# Nanobody variants against an AP2-like integrase N-terminal domain

The target was the AP2-like integrase N-terminal domain-containing protein from Pseudoflavonifractor sp. An85.

Target sequence: MAVMDGEGSVTWITVEYDIGNREWEARCEGRAFRYPLDRCASESTAARKALRERYHSEGLRVKVDRLESHKHHGRDLWDFKARFHVR

Starting nanobody, numbered sequentially along the chain: QVQLQESGGGLVQAGGSLRLSCAASGTISSIFRMGWYRQAPGKEREFVATIFSNGGTYYADSVKGRFTISRDNAKNTVYLQMNSLKPEDTAVYYCAVLVDLNGRGNRADEYWGQGTQVTVSS

Predicted starting complex, target first:
């Protein structure tokens, strides 16, 4: 649930590393984005890019204020909780 | 498993008003945000307005001051009040909702309505 408390909104991004394609796949608010490993060095970078790109596709700009992550055991899969605001 | 029912479109003279409604039903744990988009013939679909679950709203520059988005949380319904309509507002208007199907807030899916035609004559 995206929640605003007067300082910003909260949303979630799931990032998975696709070993076969050497890409990150980041899913944000119903859409998926792919970033090659050589142009995106980390799961957290992929999460930030996906959140920005998700909103940029609608003509909105966002500032990511905070990311918290959780890595799933035995998988190249992370859940991110993001605090952000629309500019 | 989520159905969107849009209504309120039609033909109106420039300067007039219309109110669009979109009701979401089905298996819904929560809705992250709801919004309106539009597509005129020969153009790409464009953002119109969105409303977050806590009531925060955002608008495309072309509609600011003329359109108002609102929601009724008890009915899972989003509205678009369109005032001072112009011929360039003519388009098919689509409702979209972002739904959390698993109830844990870590995955959301996007659902779209089939659209409602708004035609503004000069």
């Amino acid at each position: 649930m995206a929640v605003m408390d007067g300082e910003g909104s909260v949303t979630w991004i799931t990032v998975e590393y696709d070993i076969g394609n050497r890409e990150w796949e980041a899913r944000c608010e119903g859409r998926a984005f792919r970033y090659p490993l050589d142009r995106c060095a980390s799961e957290s970078t992929a999460a930030r890019k996906a959140l920005r790109e998700r909103y940029h596709s609608e003509g909105l700009r966002v500032k990511v204020d905070r990311l918290e992550s959780h890595k799933h055991h035995g998988r190249d899969l992370w859940d991110f909780k993001a605090r952000f605001h629309v500019r | 498993q989520v159905q969107l029912q849009e209504s309120g479109g039609g033909l109106v003279q420039a300067g007039g008003s219309l109110r669009l409604s979109c009701a979401a039903s089905g298996t819904i744990s929560s809705i992250f945000r709801m919004g309106w988009y539009r597509q005129a013939p020969g153009k790409e679909r464009e953002f119109v307005a969105t409303i977050f679950s806590n009531g925060g709203t955002y608008y495309a520059d072309s509609v600011k001051g003329r359109f108002t988005i609102s929601r009724d949380n008890a009915k899972n319904t989003v509205y678009l009040q369109m005032n001072s309509l112009k011929p360039e507002d003519t388009a098919v208007y689509y409702c979209a909702v972002l739904v959390d199907l698993n109830g844990r807030g870590n995955r959301a899916d996007e659902y779209w309505g089939q659209g409602t035609q708004v035609t503004v004559s000069s």

All structures and effects described here were computed rather than measured, and real binding may differ.

## Y58R

Binder Tyr58, in CDR2, packed against target Val86. Replacing it with arginine was computed to be unfavorable. The variant had no reliable pose, perhaps because a charged group was a poor neighbor for this nonpolar patch. The starting design remained the parent sequence.

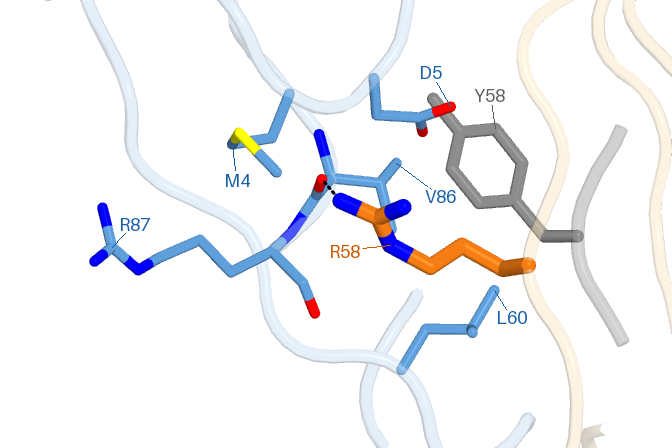
Y58R near target Leu60 and Val86, with the old side chain gray, the new one orange and target residues blue. Only one of the repeated predictions is pictured each time, with dashes for its possible hydrogen bonds; a bond that most other predictions lack is treated as absent in the text.

## F32Y

In CDR1, Phe32 rested against target Trp12. With tyrosine there, predicted affinity was essentially unchanged. Tyr32 hydrogen-bonded to target Thr11 and the Val10 backbone, and packed on Glu29 instead of Trp12. The new polar contacts may only have offset the lost aromatic packing, and the edit was not kept.

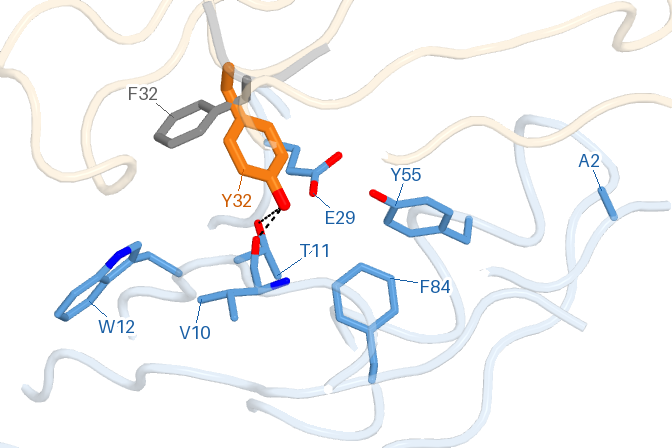
F32Y among target Val10, Thr11, Trp12 and Glu29.

## F32Y, T57R, L98S and V99A

Binder Phe32 lay against target Trp12, and Leu98 in CDR3 against target Glu29. Thr57 in CDR2 and Val99 in CDR3 had no lasting contact with the target. Predicted affinity increased greatly, and this variant became the parent sequence.

In a shifted pose, Tyr32 both packed on and hydrogen-bonded to target Trp12. Ser98 hydrogen-bonded to target Glu29, as did the backbone of binder Ala108, while Arg57 and Ala99 stayed off the interface. A small hydroxyl plausibly suited the acidic Glu29 better than leucine had, but no single edit could be credited.

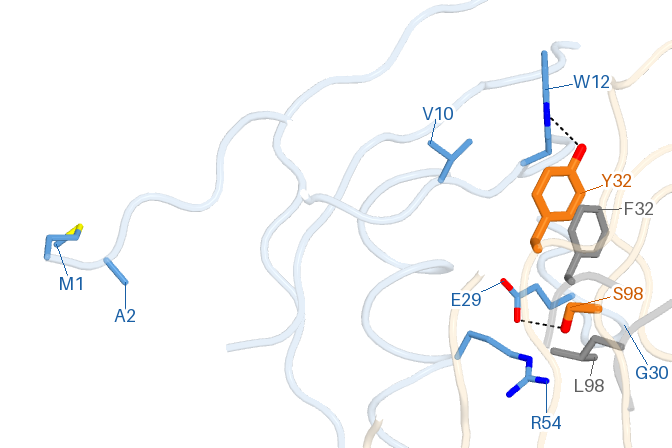
F32Y and L98S with target Val10, Trp12, Glu29 and Arg54.

## R33A

Arg33 in CDR1 formed salt bridges with target Glu29 and Glu58, and packed on and hydrogen-bonded to Tyr55, although it lay near the like-charged target Arg54. The alanine variant was expected to be a much weaker binder and was dropped. No dependable pose emerged, suggesting that the long, positive side chain had anchored the nanobody between the glutamates.

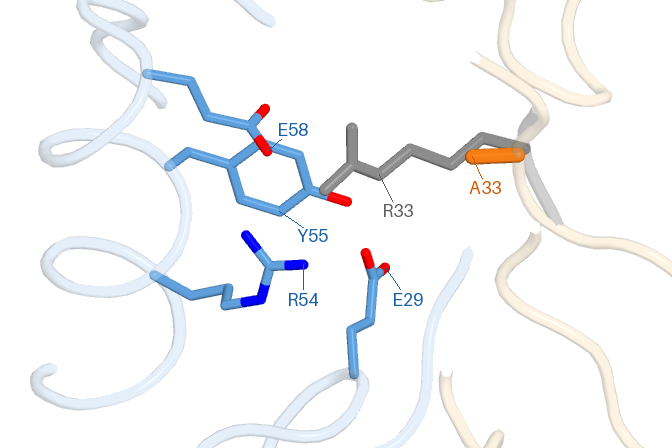
R33A laid onto the parent's pose, with target Glu29, Arg54, Tyr55 and Glu58.

## E110G

Glu110 in CDR3 paired with target Arg31 and Arg54 while sitting close to the negative charge of target Glu58. With glycine, predicted affinity fell sharply, so the parent sequence stood. The model could not place the variant with confidence. Glycine removed all reach toward the arginines and may also have loosened the loop.

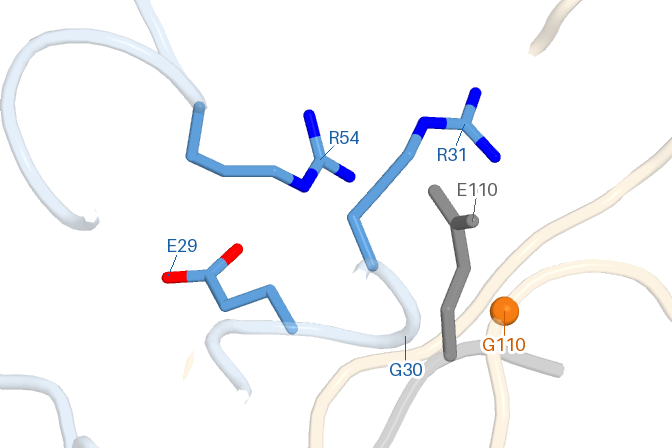
E110G beside target Arg31 and Arg54.

## F52Y, S98T, R107K and A108R

Phe52 in CDR2 nestled against target Ser9, Tyr55, Phe84 and Val86. In CDR3, Ser98 and the Ala108 backbone hydrogen-bonded to target Glu29, and Arg107 grazed Trp12. The combination was computed to be highly unfavorable and was not carried forward.

The nanobody adopted a different pose. Tyr52 packed on target Met4, Tyr55 and Leu60 and hydrogen-bonded to Glu58. Thr98 only brushed target Arg54, Lys107 made no stable contact, and Arg108 formed a salt bridge with Glu29. The new polar contacts apparently did not make up for leaving the Phe84 and Val86 patch, though the responsible edit was unclear.

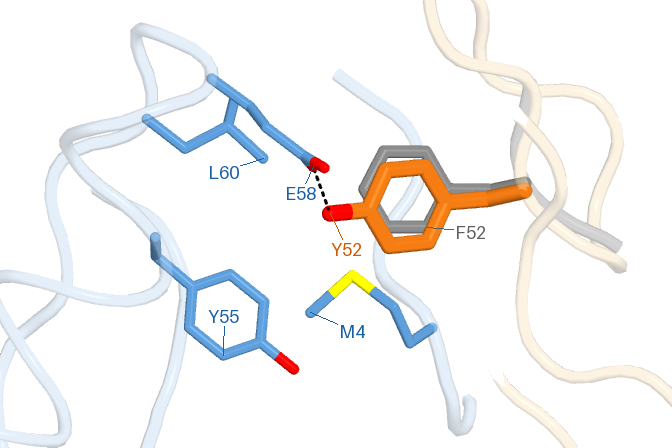
F52Y, with the old binder laid onto the new pose, near target Met4, Tyr55, Glu58 and Leu60.

## Y58A and G105F

Binder Tyr58 now covered target Leu60 and Val86, while Gly105 in CDR3 made a backbone hydrogen bond to target Trp12. Predicted affinity was higher with this pair of edits, and both entered the parent sequence.

Ala58 still touched target Leu60, and framework Phe47 gained packing on that same leucine. Phe105 had no persistent target contact. The smaller residue at 58 may have let the framework settle closer, but an effect of Phe105 on the loop could not be excluded.

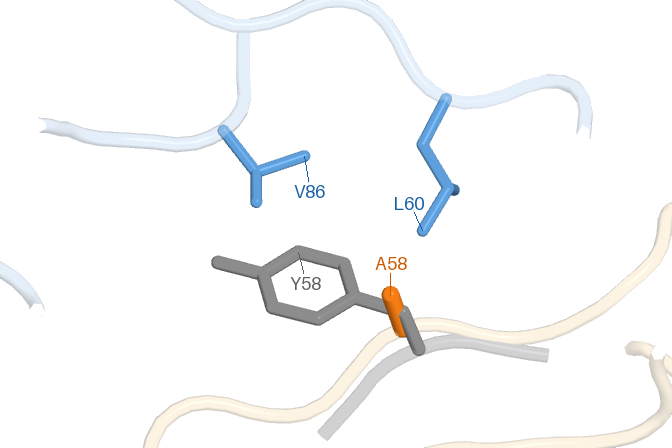
Y58A next to target Leu60 and Val86.

## N106G and D109M

Within CDR3, Asn106 packed on target Trp12, and Asp109 lightly touched Glu29 and Gly30. Predicted affinity decreased steeply, and neither edit was retained.

Gly106 only skimmed target Trp12 and Thr14, and Met109 skimmed Gly30. The Ala108 backbone switched its hydrogen bond from target Glu29 to Gly30, while binder Tyr32 lost its Val10 packing and its hydrogen bond to Trp12. Either edit could have rearranged CDR3 enough to disturb CDR1.

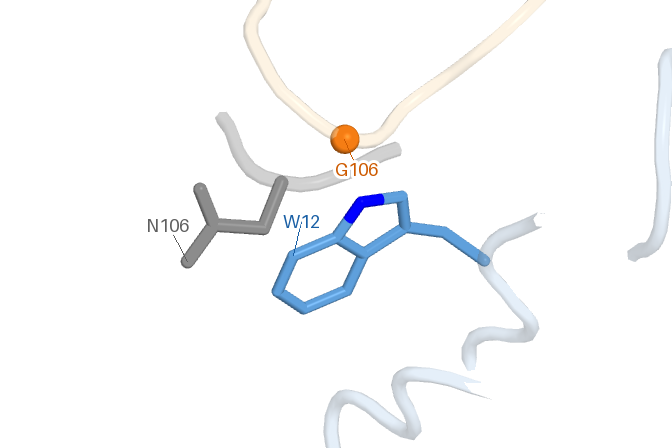
N106G beside target Trp12.

## R57T

This edit restored the original threonine in CDR2, where Arg57 had no regular contact with the target. Predicted affinity stayed about level. Thr57 was likewise off the interface, so T57R had probably contributed little to the earlier gain. The parent sequence kept its arginine.

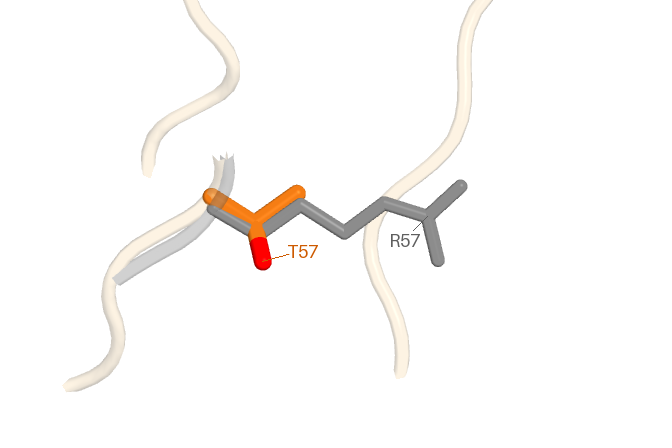
R57T, with no target residue near enough to be drawn.

## N54L and S98Y

Binder Asn54, in CDR2, hydrogen-bonded to the backbone of target Glu7 and Gly8, and Ser98 to target Glu29. This variant was expected to be a far weaker binder and was set aside.

Leu54 packed on target Gly8 and Ser9, but its side chain could form no hydrogen bonds. Tyr98 leaned on Glu29 and hydrogen-bonded to target Arg54 instead. Binder Tyr32 again lost its Val10 packing and Trp12 hydrogen bond. Lost polar pairing and added bulk were both plausible causes.

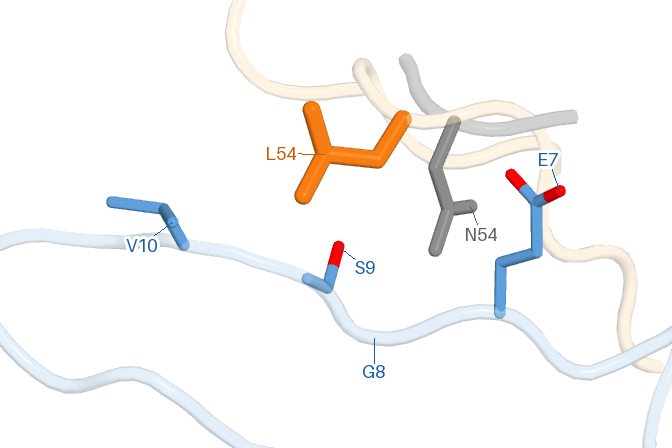
N54L along target Glu7, Gly8, Ser9 and Val10.

## A108L

Ala108 in CDR3 packed on target Trp12 and shared a backbone hydrogen bond with Glu29. Leucine was computed to be strongly unfavorable, leaving the parent sequence unchanged.

Leu108 packed on target Glu29, and its backbone bond moved to Gly30. Binder Tyr32 traded its Trp12 hydrogen bond for contacts with Val10, Thr11 and Glu29, much as in the lone F32Y variant. The space beside Trp12 seemed too tight for a larger side chain.

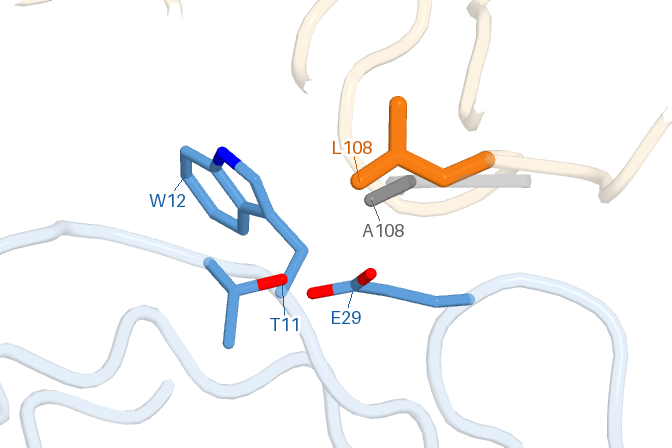
A108L with target Thr11, Trp12 and Glu29.

## E110Q

Binder Glu110 still formed salt bridges with target Arg31 and Arg54, close to the like-charged Glu58. With glutamine, predicted affinity increased, and the variant became the parent sequence.

Gln110 hydrogen-bonded to target Arg54. The salt bridges were gone, as was the Ala108 backbone bond to Glu29. Relief of repulsion from target Glu58 probably outweighed these losses. Taken with E110G, this suggested that the position needed polar reach to Arg54 but not a negative charge.

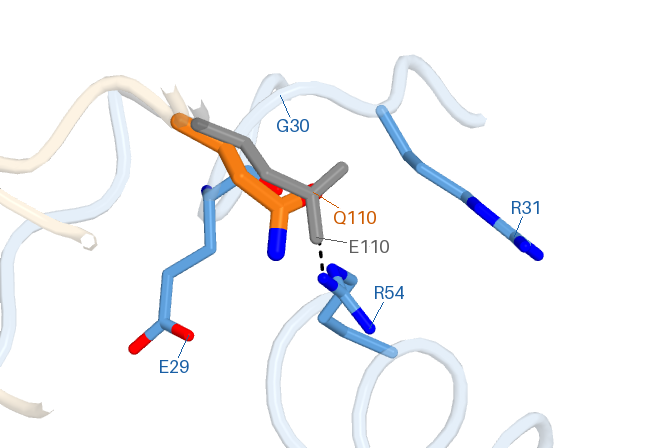
E110Q near target Glu29, Arg31 and Arg54.

## F52H

Binder Phe52 occupied the patch formed by target Ser9, Tyr55, Phe84 and Val86. Predicted affinity was much lower with histidine, so phenylalanine stayed.

His52 hydrogen-bonded to target Ser9 and kept most of the packing, but no longer reached Val86. Binder Arg107 gained a salt bridge with target Asp79, while Tyr32 lost its Trp12 hydrogen bond and Ala108 moved from Trp12 to Arg27 and Glu29. A smaller, more polar ring likely fitted this largely hydrophobic site poorly.

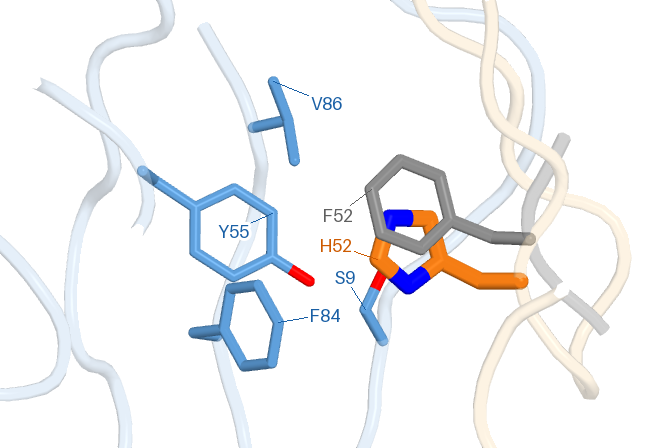
F52H against target Ser9, Tyr55, Phe84 and Val86.

## A99V

Ala99 in CDR3 had no sustained contact with the target. Restoring the original valine was computed to be very unfavorable, and alanine was retained.

Val99 made no steady contact either, so direct interactions did not explain the result. Binder Tyr32 slid from target Val10 toward Thr11, and Ala108 gained packing on Glu29. The branched side chain may have altered how the loops sat together, which would suggest that V99A had contributed to the earlier gain.

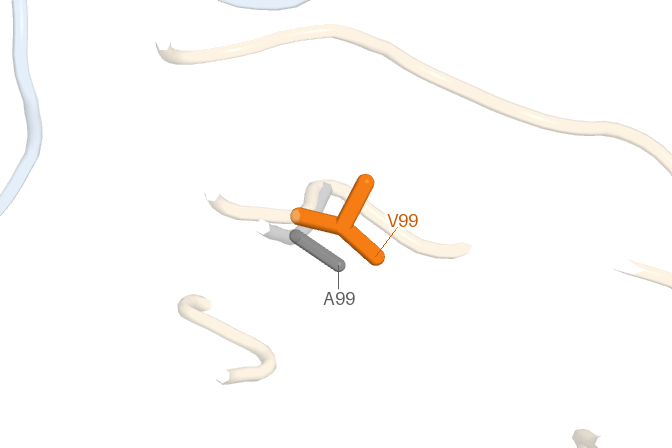
A99V, with no target residue close enough to appear.

## R33I

Binder Arg33 continued to bridge target Glu29 and Glu58 and to engage Tyr55. Isoleucine brought a large decrease in predicted affinity and was not adopted. As with alanine, the pose was uncertain. Hydrophobic bulk apparently could not replace the charge and hydrogen bonding of arginine.

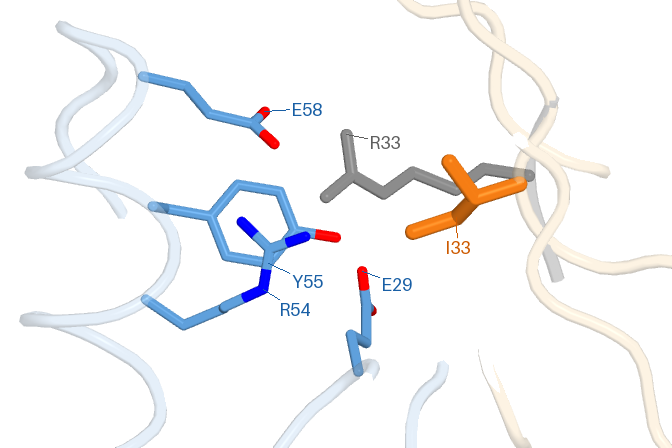
R33I laid onto the parent's pose, with target Glu29, Arg54, Tyr55 and Glu58.

## Y32L, R33M, A58L and R107E

Binder Tyr32 packed on target Val10 and Trp12 and hydrogen-bonded to the latter. Arg33 held target Glu29, Tyr55 and Glu58, Ala58 touched Leu60, and Arg107 lay against Trp12. The variant was expected to bind far more weakly and was discarded.

No trustworthy pose was found. Given the single edits at position 33, losing that arginine could have been enough, so little could be inferred about the other edits.

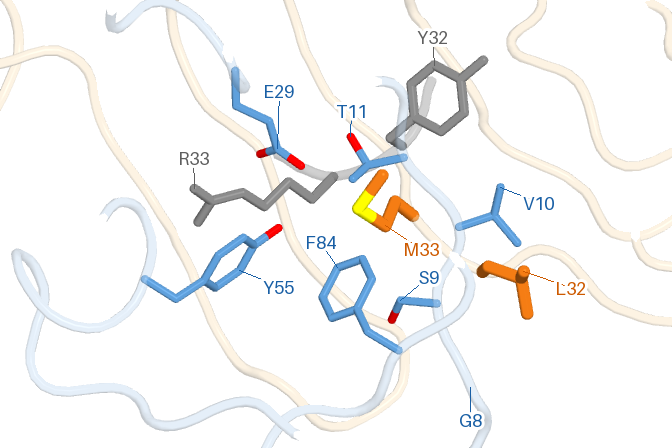
R33M and Y32L near target Val10, Thr11, Glu29 and Tyr55.

## S98L and Q110E

These edits returned two CDR3 positions to their starting residues. Ser98 had hydrogen-bonded to target Glu29, and Gln110 to target Arg54. Predicted affinity dropped substantially, and the parent sequence was kept.

Leu98 packed on Glu29 without a hydrogen bond, and Glu110 regained its salt bridges with target Arg31 and Arg54. Binder Tyr32 lost its Val10 packing and Trp12 hydrogen bond, and Arg107 left Trp12. The loss exceeded the earlier gain from E110Q alone, hinting that Leu98 also carried a cost.

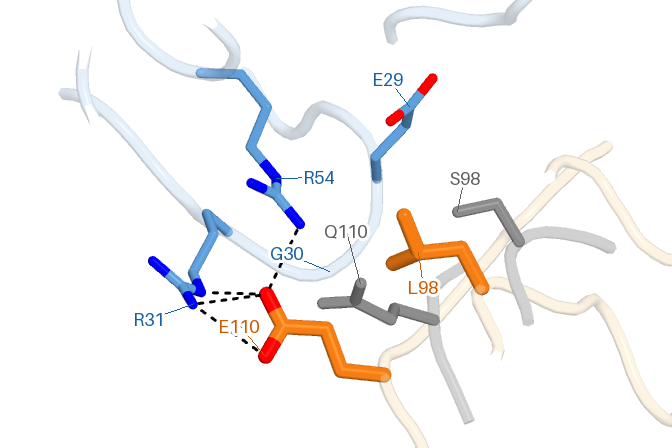
Q110E and S98L with target Glu29, Gly30, Arg31 and Arg54.

## Y32R and R107H

Binder Tyr32 sat against target Val10 and hydrogen-bonded to Trp12, on which both it and Arg107 packed. These edits together were computed to be markedly unfavorable and were not kept.

Arg32 and His107 each still touched Trp12, but the pose shifted. Binder Phe47 lost target Leu60, Phe52 lost Ser9, and Ser98 lost its hydrogen bond to Glu29. New contacts from Ala108 to target Arg27, Glu29 and Gly30 apparently did not compensate. Tyr32 may have helped set the binding angle, although neither edit was tested alone.

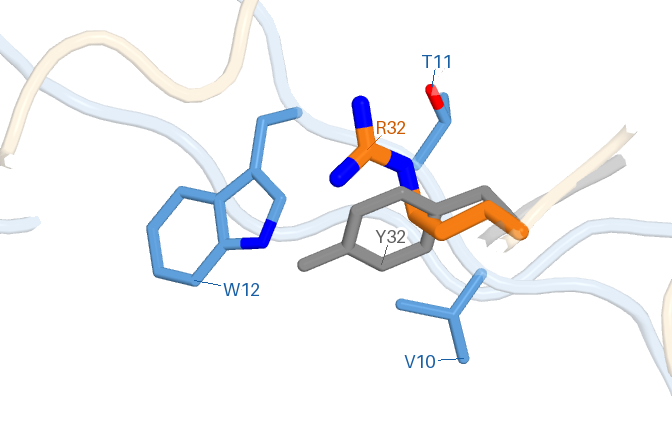
Y32R beside target Val10, Thr11 and Trp12.

## The final design

The best design was the parent sequence established by E110Q. It carried F32Y, T57R, Y58A, L98S, V99A, G105F and E110Q. Its interface was modelled with confidence, and its predicted affinity was far higher than that of the starting nanobody.

Final sequence: QVQLQESGGGLVQAGGSLRLSCAASGTISSIYRMGWYRQAPGKEREFVATIFSNGGRAYADSVKGRFTISRDNAKNTVYLQMNSLKPEDTAVYYCAVSADLNGRFNRADQYWGQGTQVTVSS

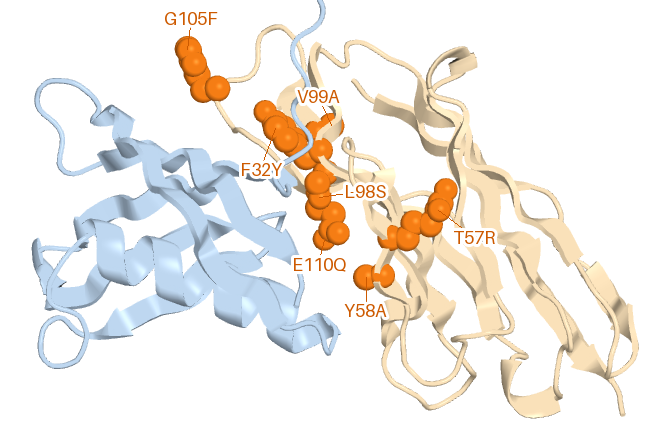
The whole final complex, with the target pale blue, the binder pale orange and side chains that differ from the start as orange spheres.

## What the predictions favored for this target

The predictions favored arginine at binder position 33, between target Glu29 and Glu58 and against Tyr55. Around it, they favored neutral hydrogen-bonding side chains: Ser98 for target Glu29, Gln110 for target Arg54, and Asn54 for the target Gly8 backbone. Framework Tyr37, never varied, hydrogen-bonded to target Glu58.

On the nonpolar surface, the preferred arrangement placed binder Phe52 against target Tyr55, Phe84 and Val86, with Phe47 and a small Ala58 on Leu60. Target Trp12 was best met by binder Tyr32, Arg107 and Ala108. Tyrosine at 32 brought no gain alone, but its hydrogen bond to Trp12 disappeared in many variants predicted to be weaker.

The predictions argued against nonpolar replacements for binder Arg33, a polar ring at 52, arginine at 58, larger side chains at 99 or 108, and glycine or a negative charge at 110. Additional salt bridges did not reliably raise predicted affinity, and even a residue off the interface could lower it greatly.